An exposed tyrosine, with a tryptophan next to it, stands on a helix of the target, a DUF433 domain-containing protein from Nostocales. The starting design is a 90-residue, three-helix minibinder. Every structure here, and every gain, loss or lack of change, is a computed estimate rather than a measurement.

Target sequence: MATATNIGTLVTCSPDINNGRPVITGTKTSVSRVVVLYKQGANAEEIARRISHLNLAQVYAALAYYHVNRHQIETELAQAEAEYWNLAELHSQKDKNTDE

Starting binder: SEEEEKKFLEELDKLEKYIIEEVQEEAVKNLKDPKDKKEIKKLISLVAVFGLKAVRQAKTPEERKQALKDLIKALKIVFKLAEELAKEEQ

Modelled complex:
């Protein structure tokens, strides 16, 4: 019997979507985007207001997904953040002339 | 003021949406190979999420300016990579 909405369907994790990273179903918004705001101090209602195309159920689903998969998501976040800093070559401050 | 900071954060949220929804597509517009498109889209998403995370975390105007410069530098690098990939596909 499947007439009730499965909250898990609000998050999609597929190799063909967002490079396999979880996204809120039907949007381009990643769980990571939601989690970053959450870890910076925003609660779910504030996140839904700030990412205005999301409703509160979608935000809670992303946060629930994060908490269920916390170790994996934290590892992915740390790896992705390191990739960002390496992209800009910000870790190779050989003589501090990289900002111009 | 708190109101000015709230407005600034709202502008950053708009910028993040713009990068994910518009800049990503612009970066891949001349690419044909799906693998190249996927990689460039991933890099743009990294810049949006973590570049703006760094801007929000900045505690001084100087740190905020540097975080914005880092974000712009990262975007320029991704666009140059996309341009180079497009040339290799030709």
């Amino acid at each position: 019997m499947a007439t009730a909405t499965n909250i898990g369907t609000l998050v999609t994790c597929s190799p063909d979507i967002n490079n396999g990273r979880p996204v809120i179903t039907g949007t381009k918004t990643s769980v990571s985007r939601v989690v970053v705001l959450y870890k910076q101090g925003a609660n779910a209602e504030e996140i839904a207001r700030r990412i205005s195309h999301l409703n509160l159920a979608q935000v809670y689903a992303a946060l629930a997904y994060y908490h269920v998969n916390r170790h994996q998501i934290e590892t992915e976040l740390a790896q992705a953040e390191a990739e960002y800093w390496n992209l800009a070559e910000l870790h190779s401050q050989k003589d501090k002339n990289t900002d111009e | 003021s708190e109101e000015e900071e709230k407005k600034f954060l709202e502008e950053l949220d708009k910028l993040e949406k713009y990068i994910i929804e518009e800049v990503q597509e612009e970066a891949v517009k001349n690419l044909k190979d799906p693998k190249d498109k996927k990689e460039i889209k991933k890099l743009i998403s990294l810049v949006a999420v973590f570049g703006l995370k760094a801007v929000r975390q900045a505690k001084t105007p100087e740190e905020r300016k540097q975080a914005l410069k880092d974000l712009i530098k990262a975007l320029k690098i991704v666009f140059k990579l996309a341009e180079e990939l497009a040339k290799e596909e030709q």

Binder helix 2 lays L46, V47 and F50 against the target helix bearing that tyrosine, Y84. On helix 1, binder D13, E16 and E25 pair with target R50, R33 and K28, respectively. All mutations are in the binder.

## Candidate 1: V78Y

V78Y scores far below the starting design. The valine, on helix 3, only grazes target L87, and the tyrosine variant cannot be placed reliably on the target. A large ring may not fit here.

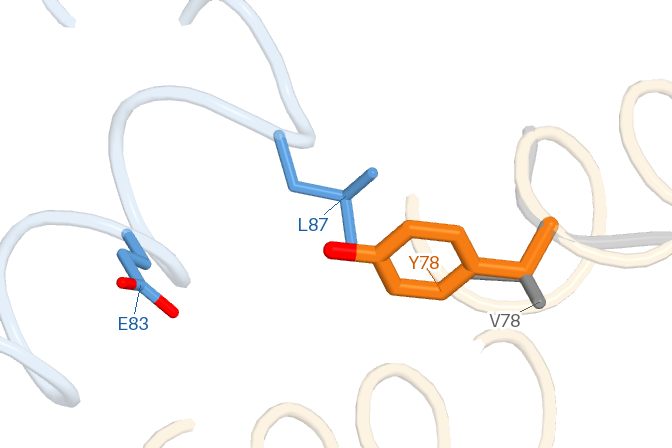
V78Y overlaid on the earlier pose near target E83 and L87, with the old side chain gray, the new one orange and target residues blue. Throughout, dashed lines are the polar contacts of just the one model drawn; a bond that most other predictions lack is treated as absent in the text.

## Candidate 2: K42Y

K42Y is predicted to be advantageous. The lysine, on helix 2, rests against target N19 alone. Tyrosine reaches target N18, N19, R21 and E83 and hydrogen-bonds to R21 and E83, while binder K38 gains a salt bridge to target D16. A broad ring with a polar tip seems suited to spanning this loop and the neighboring helix. This becomes the current lead.

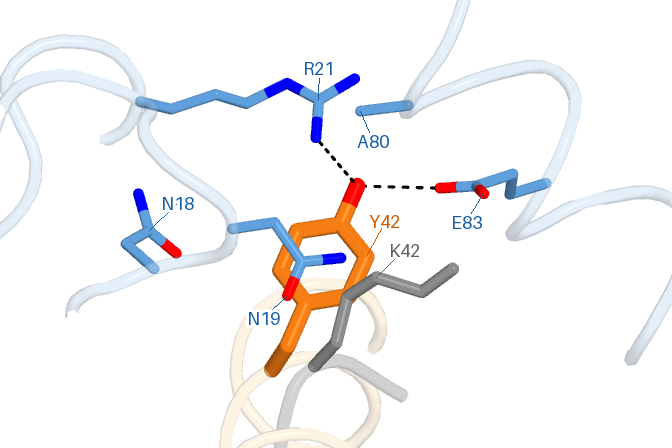
K42Y with target N18, N19, R21, A80 and E83.

## Candidate 3: D13P+V47A+R56K

D13P+V47A+R56K is a much poorer predicted binder than the current lead, with no dependable placement. The mutations replace the partners of target R50 (binder D13), Y84 (binder V47), and L37 and Q40 (binder R56). Proline may also disturb helix 1, but the effects cannot be separated.

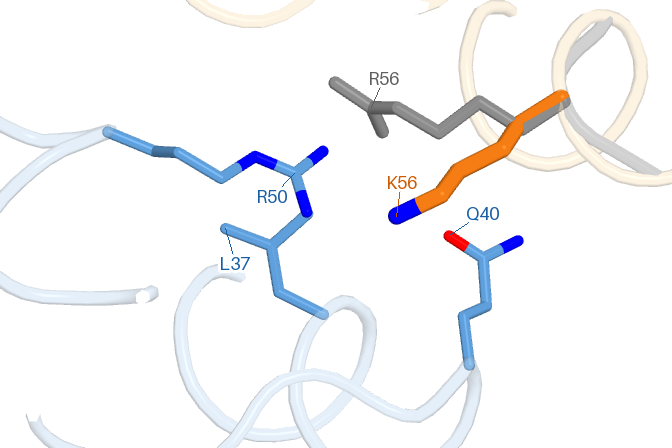
R56K overlaid on the earlier pose, with target L37, Q40 and R50.

## Candidate 4: K17W+I20W+Y42E

With K17W+I20W+Y42E, predicted affinity is far lower and the binding mode is uncertain. Two bulky rings enter helix 1, one where I20 lay against target K28 and R33. Glutamate at 42 gives up the ring and could repel target E83. Either change might contribute.

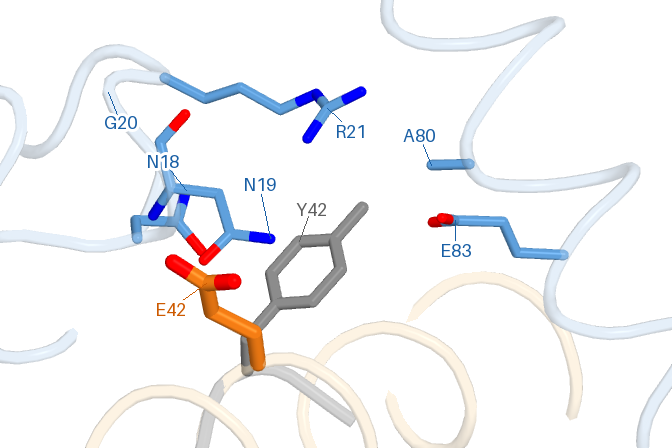
Y42E overlaid on the earlier pose, with target N18, N19, G20, R21, A80 and E83.

## Candidate 5: K17Y+Q24Y+Y42M

K17Y+Q24Y+Y42M is predicted to be very damaging. Neither new tyrosine on helix 1 finds a firm contact. Methionine at 42 keeps only target N19, losing the hydrogen bonds, and binder K38 loses its salt bridge to target D16. This largely undoes the contacts gained with Y42, a plausible source of the decline.

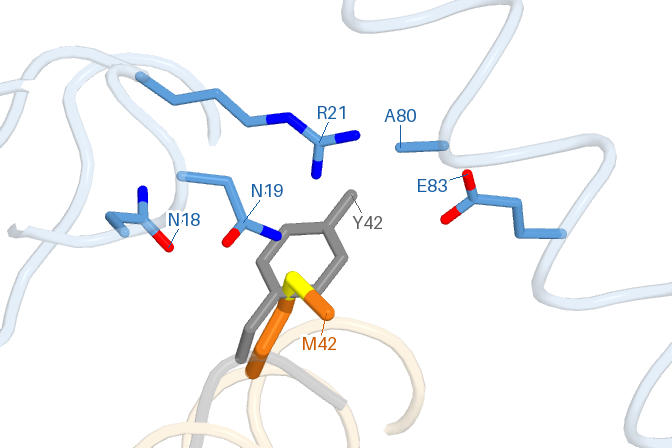
Y42M with target N18, N19, R21, A80 and E83.

## Candidate 6: K17R+D36N+I77A

K17R+D36N+I77A scores above the current lead. On helix 1, K17 only brushed target R33 and S52, whereas arginine settles against target H53. Binder position 36 has no lasting target contact before or after. On helix 3, alanine gives up most of the isoleucine's contact with target L87 and L90, while binder F50 gains target V36. The binder may seat slightly differently, though no single mutation can be credited. All three join Y42 in the new lead.

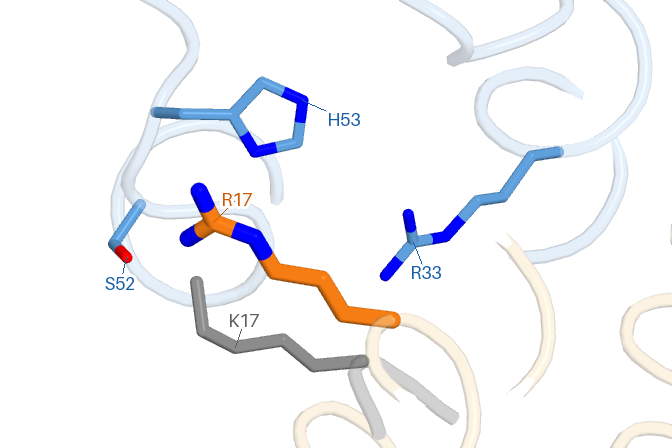
K17R with target R33, S52 and H53.

## Candidate 7: G51L

Predicted affinity falls steeply with G51L. The glycine, on helix 2, lies just within reach of target Y84, and leucine leaves the complex without a trustworthy arrangement. Having no side chain here probably makes room for the target's ring.

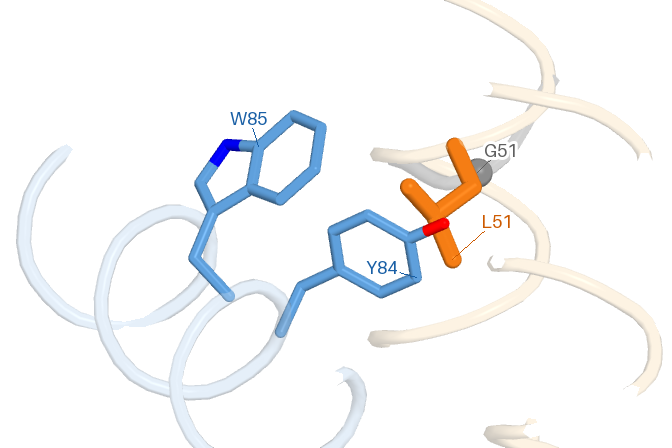
G51L overlaid on the earlier pose, with target Y84 and W85.

## Candidate 8: E10P+I20V+K53A

E10P+I20V+K53A scores far below the current lead. Binder K53 lay against target V36, formed a salt bridge with E81 and shared a backbone hydrogen bond with Q40; alanine merely skims Q40. Valine at 20 loses target R33, and binder E25 loses target K28. Position 10 makes no stable contact, but proline there could distort helix 1, so the cause remains ambiguous.

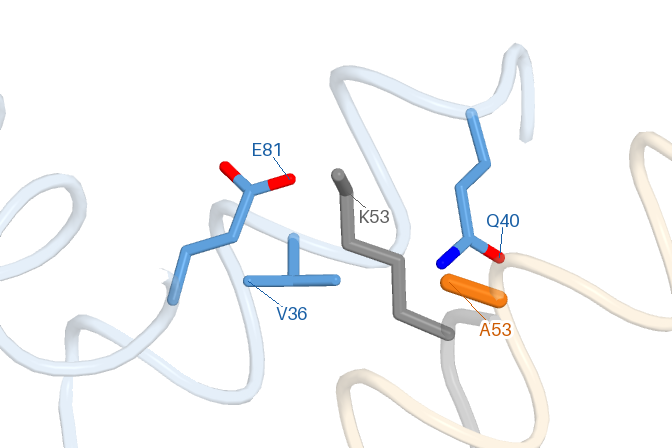
K53A with target V36, Q40 and E81.

## Candidate 9: L9Y+E16F+R56H

L9Y+E16F+R56H is predicted to be severely damaging, and no reliable complex emerges. Phenylalanine cannot keep binder E16's salt bridge to target R33. Histidine may not reach target L37 and Q40 as R56 did, and tyrosine adds bulk near target R50. Their individual costs are unknown.

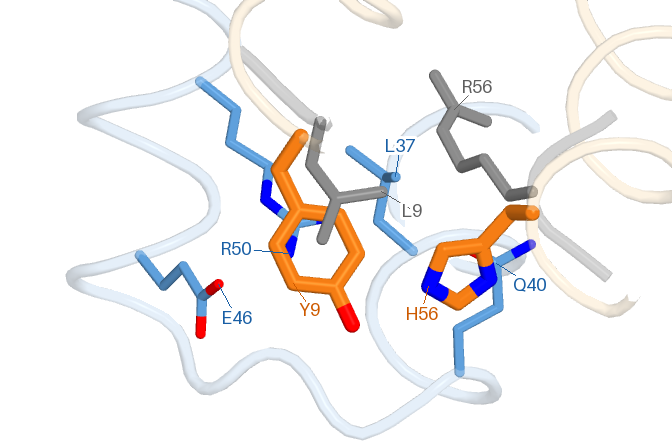
R56H and L9Y with target L37, Q40, E46 and R50.

## Candidate 10: D13E

D13E is a poorer predicted binder than the current lead. Glutamate still touches target R50 but loses the aspartate's salt bridge. Binder Y42 and L46 also lose target N18 and Y84, respectively, despite new contacts from binder I20 and R56. The charge is unchanged, so the shorter acid's geometry appears to matter.

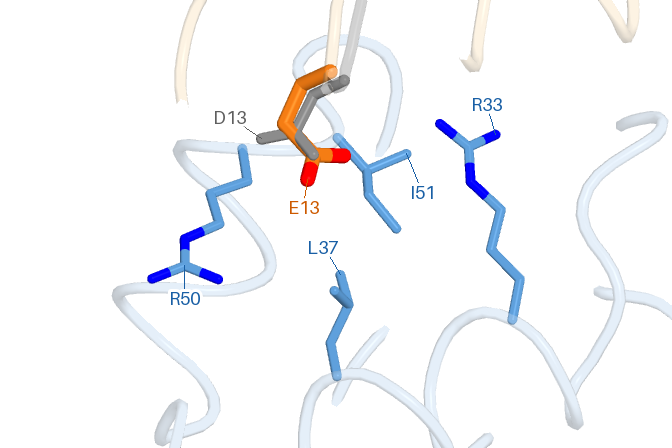
D13E with target R33, L37, R50 and I51.

## Candidate 11: L9K

For L9K, predicted affinity is much lower. The leucine, on helix 1, only just meets target R50; lysine makes no lasting contact, and binder L46 loses target Y84. These small changes hardly explain the drop. Leucine may support the binder's own fold, or a positive charge may sit poorly near the target's arginine.

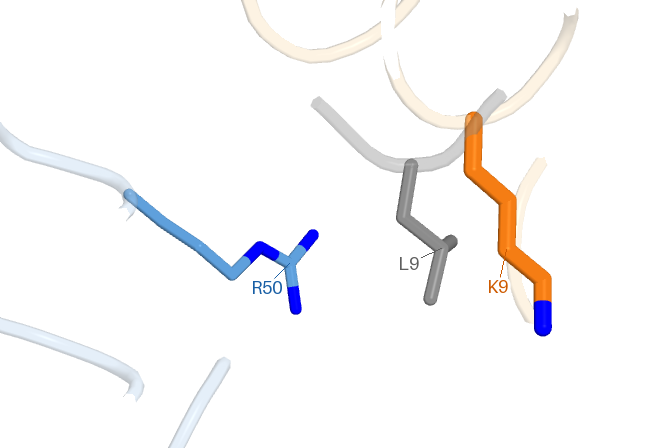
L9K with target R50.

## Candidate 12: V49Q

V49Q is predicted to be strongly damaging. The valine, on helix 2, fits against target R33 and V36, while glutamine only skims these and S30, S32 and L77. Binder I20, E25 and Y42 lose contacts too. A longer, polar side chain probably unseats a patch that suits a compact hydrophobic one.

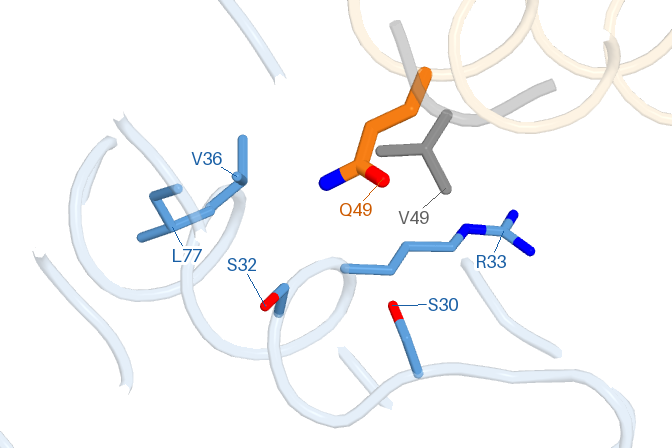
V49Q with target S30, S32, R33, V36 and L77.

## Candidate 13: L9Y+R17S+A74Y

L9Y+R17S+A74Y scores below the current lead. Tyrosine at 9 finds no stable partner, and serine at 17 trades target H53 for a hydrogen bond to target R33. On helix 3, A74 nestles against target Y84, L87 and A88; tyrosine loses L87. Binder F50 and D70 also lose target V36 and W85, respectively. The larger ring may shift the helices, though it is not tested alone.

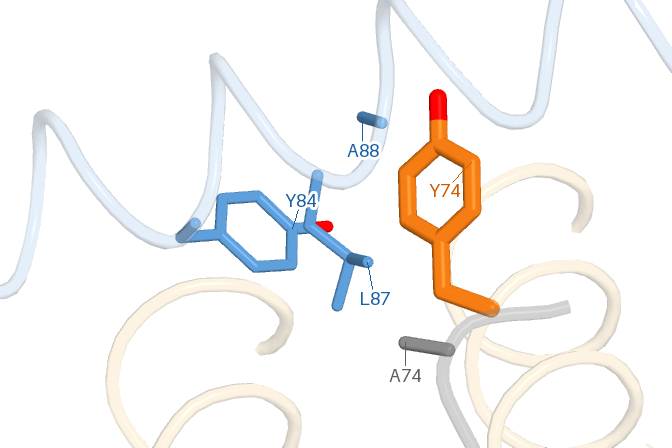
A74Y with target Y84, L87 and A88.

## Candidate 14: E10R+A54L+D70E

E10R+A54L+D70E is a far poorer predicted binder. Position 10 stays off the interface. Leucine at 54 adds target Y84 to the alanine's contact with W85, but glutamate at 70 loses the aspartate's contact with W85. Binder F50 and A74 lose target V36 and A88, respectively. Extra bulk around the target's aromatic pair may displace the binder.

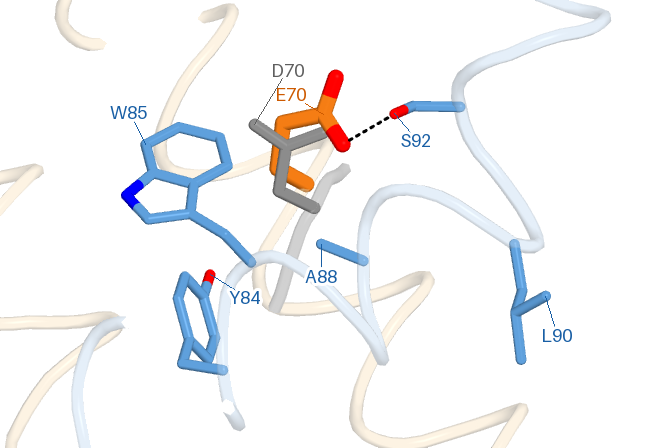
D70E with target Y84, W85, A88, L90 and S92.

## Candidate 15: E10D+E25K+Y42T

Predicted affinity is lower with E10D+E25K+Y42T. Position 10 again has no lasting partner. Reversing the charge at 25 removes the salt bridge to target K28. Threonine at 42 only grazes target N18 and N19, losing the tyrosine's contact with R21 and hydrogen bond to E83. Either loss could account for the result.

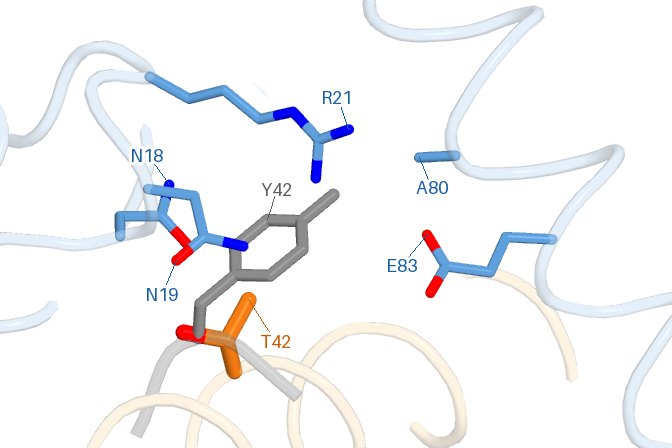
Y42T with target N18, N19, R21, A80 and E83.

## Candidate 16: E39S+Y42V+R56L

E39S+Y42V+R56L scores far below the current lead and cannot be positioned with confidence. The mutations remove like-charge pairings of binder E39 with target E83 and binder R56 with target R50. Any relief is apparently outweighed, perhaps because valine lacks the reach and hydroxyl of Y42, or because leucine cannot replace R56 against target L37 and Q40.

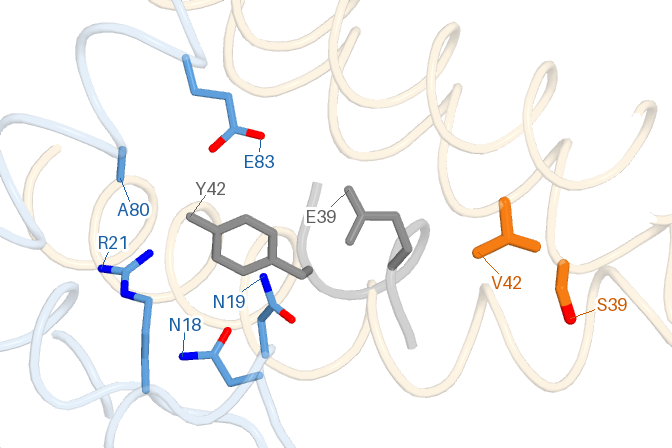
Y42V and E39S overlaid on the earlier pose, with target N18, N19, R21, A80 and E83.

## The resulting design

The best design is candidate 6, carrying K17R+D36N+K42Y+I77A. It is a far better predicted binder than the start, and its interface is modelled with confidence.

Final binder: SEEEEKKFLEELDKLERYIIEEVQEEAVKNLKDPKNKKEIKYLISLVAVFGLKAVRQAKTPEERKQALKDLIKALKAVFKLAEELAKEEQ

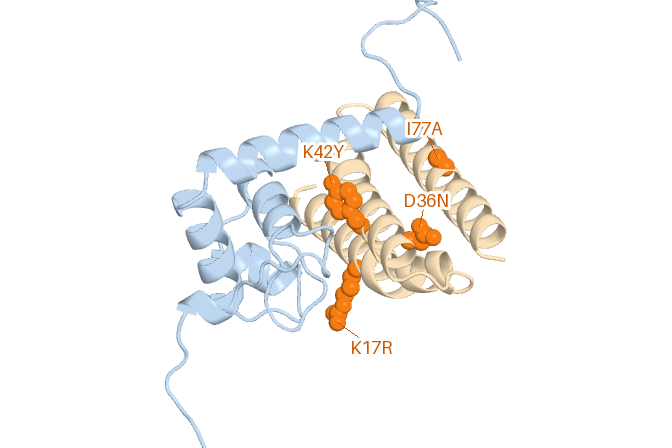
The final complex, with the target pale blue, the binder pale orange and side chains that differ from the start as orange spheres.

## What the target wants

The predictions favor a hydrophobic center on binder helix 2, with L46, V47 and F50 against the target surface around A80 and Y84, and compact V49 against target R33 and V36. They favor tyrosine at binder position 42, linking the target's N18–R21 loop to E83. This is the only gain traced to a single mutation, and every candidate replacing it fares worse, though always with other changes.

Around that center, the predictions favor aspartate at binder position 13 for target R50. The best design also pairs binder E16, E25, K38 and K53 with target R33, K28, D16 and E81, respectively, and lays binder R17 against target H53 and R56 against target L37 and Q40. Evidence for these is less direct, since none is mutated alone.

Beside target Y84, W85 and L87, the predictions favor little bulk: glycine at binder position 51, valine rather than tyrosine at 78 and, less certainly, alanine at 54 and 74. They disfavor glutamine at 49, lysine in place of L9 and lengthening D13 to glutamate. A position with little target contact is not necessarily free to change.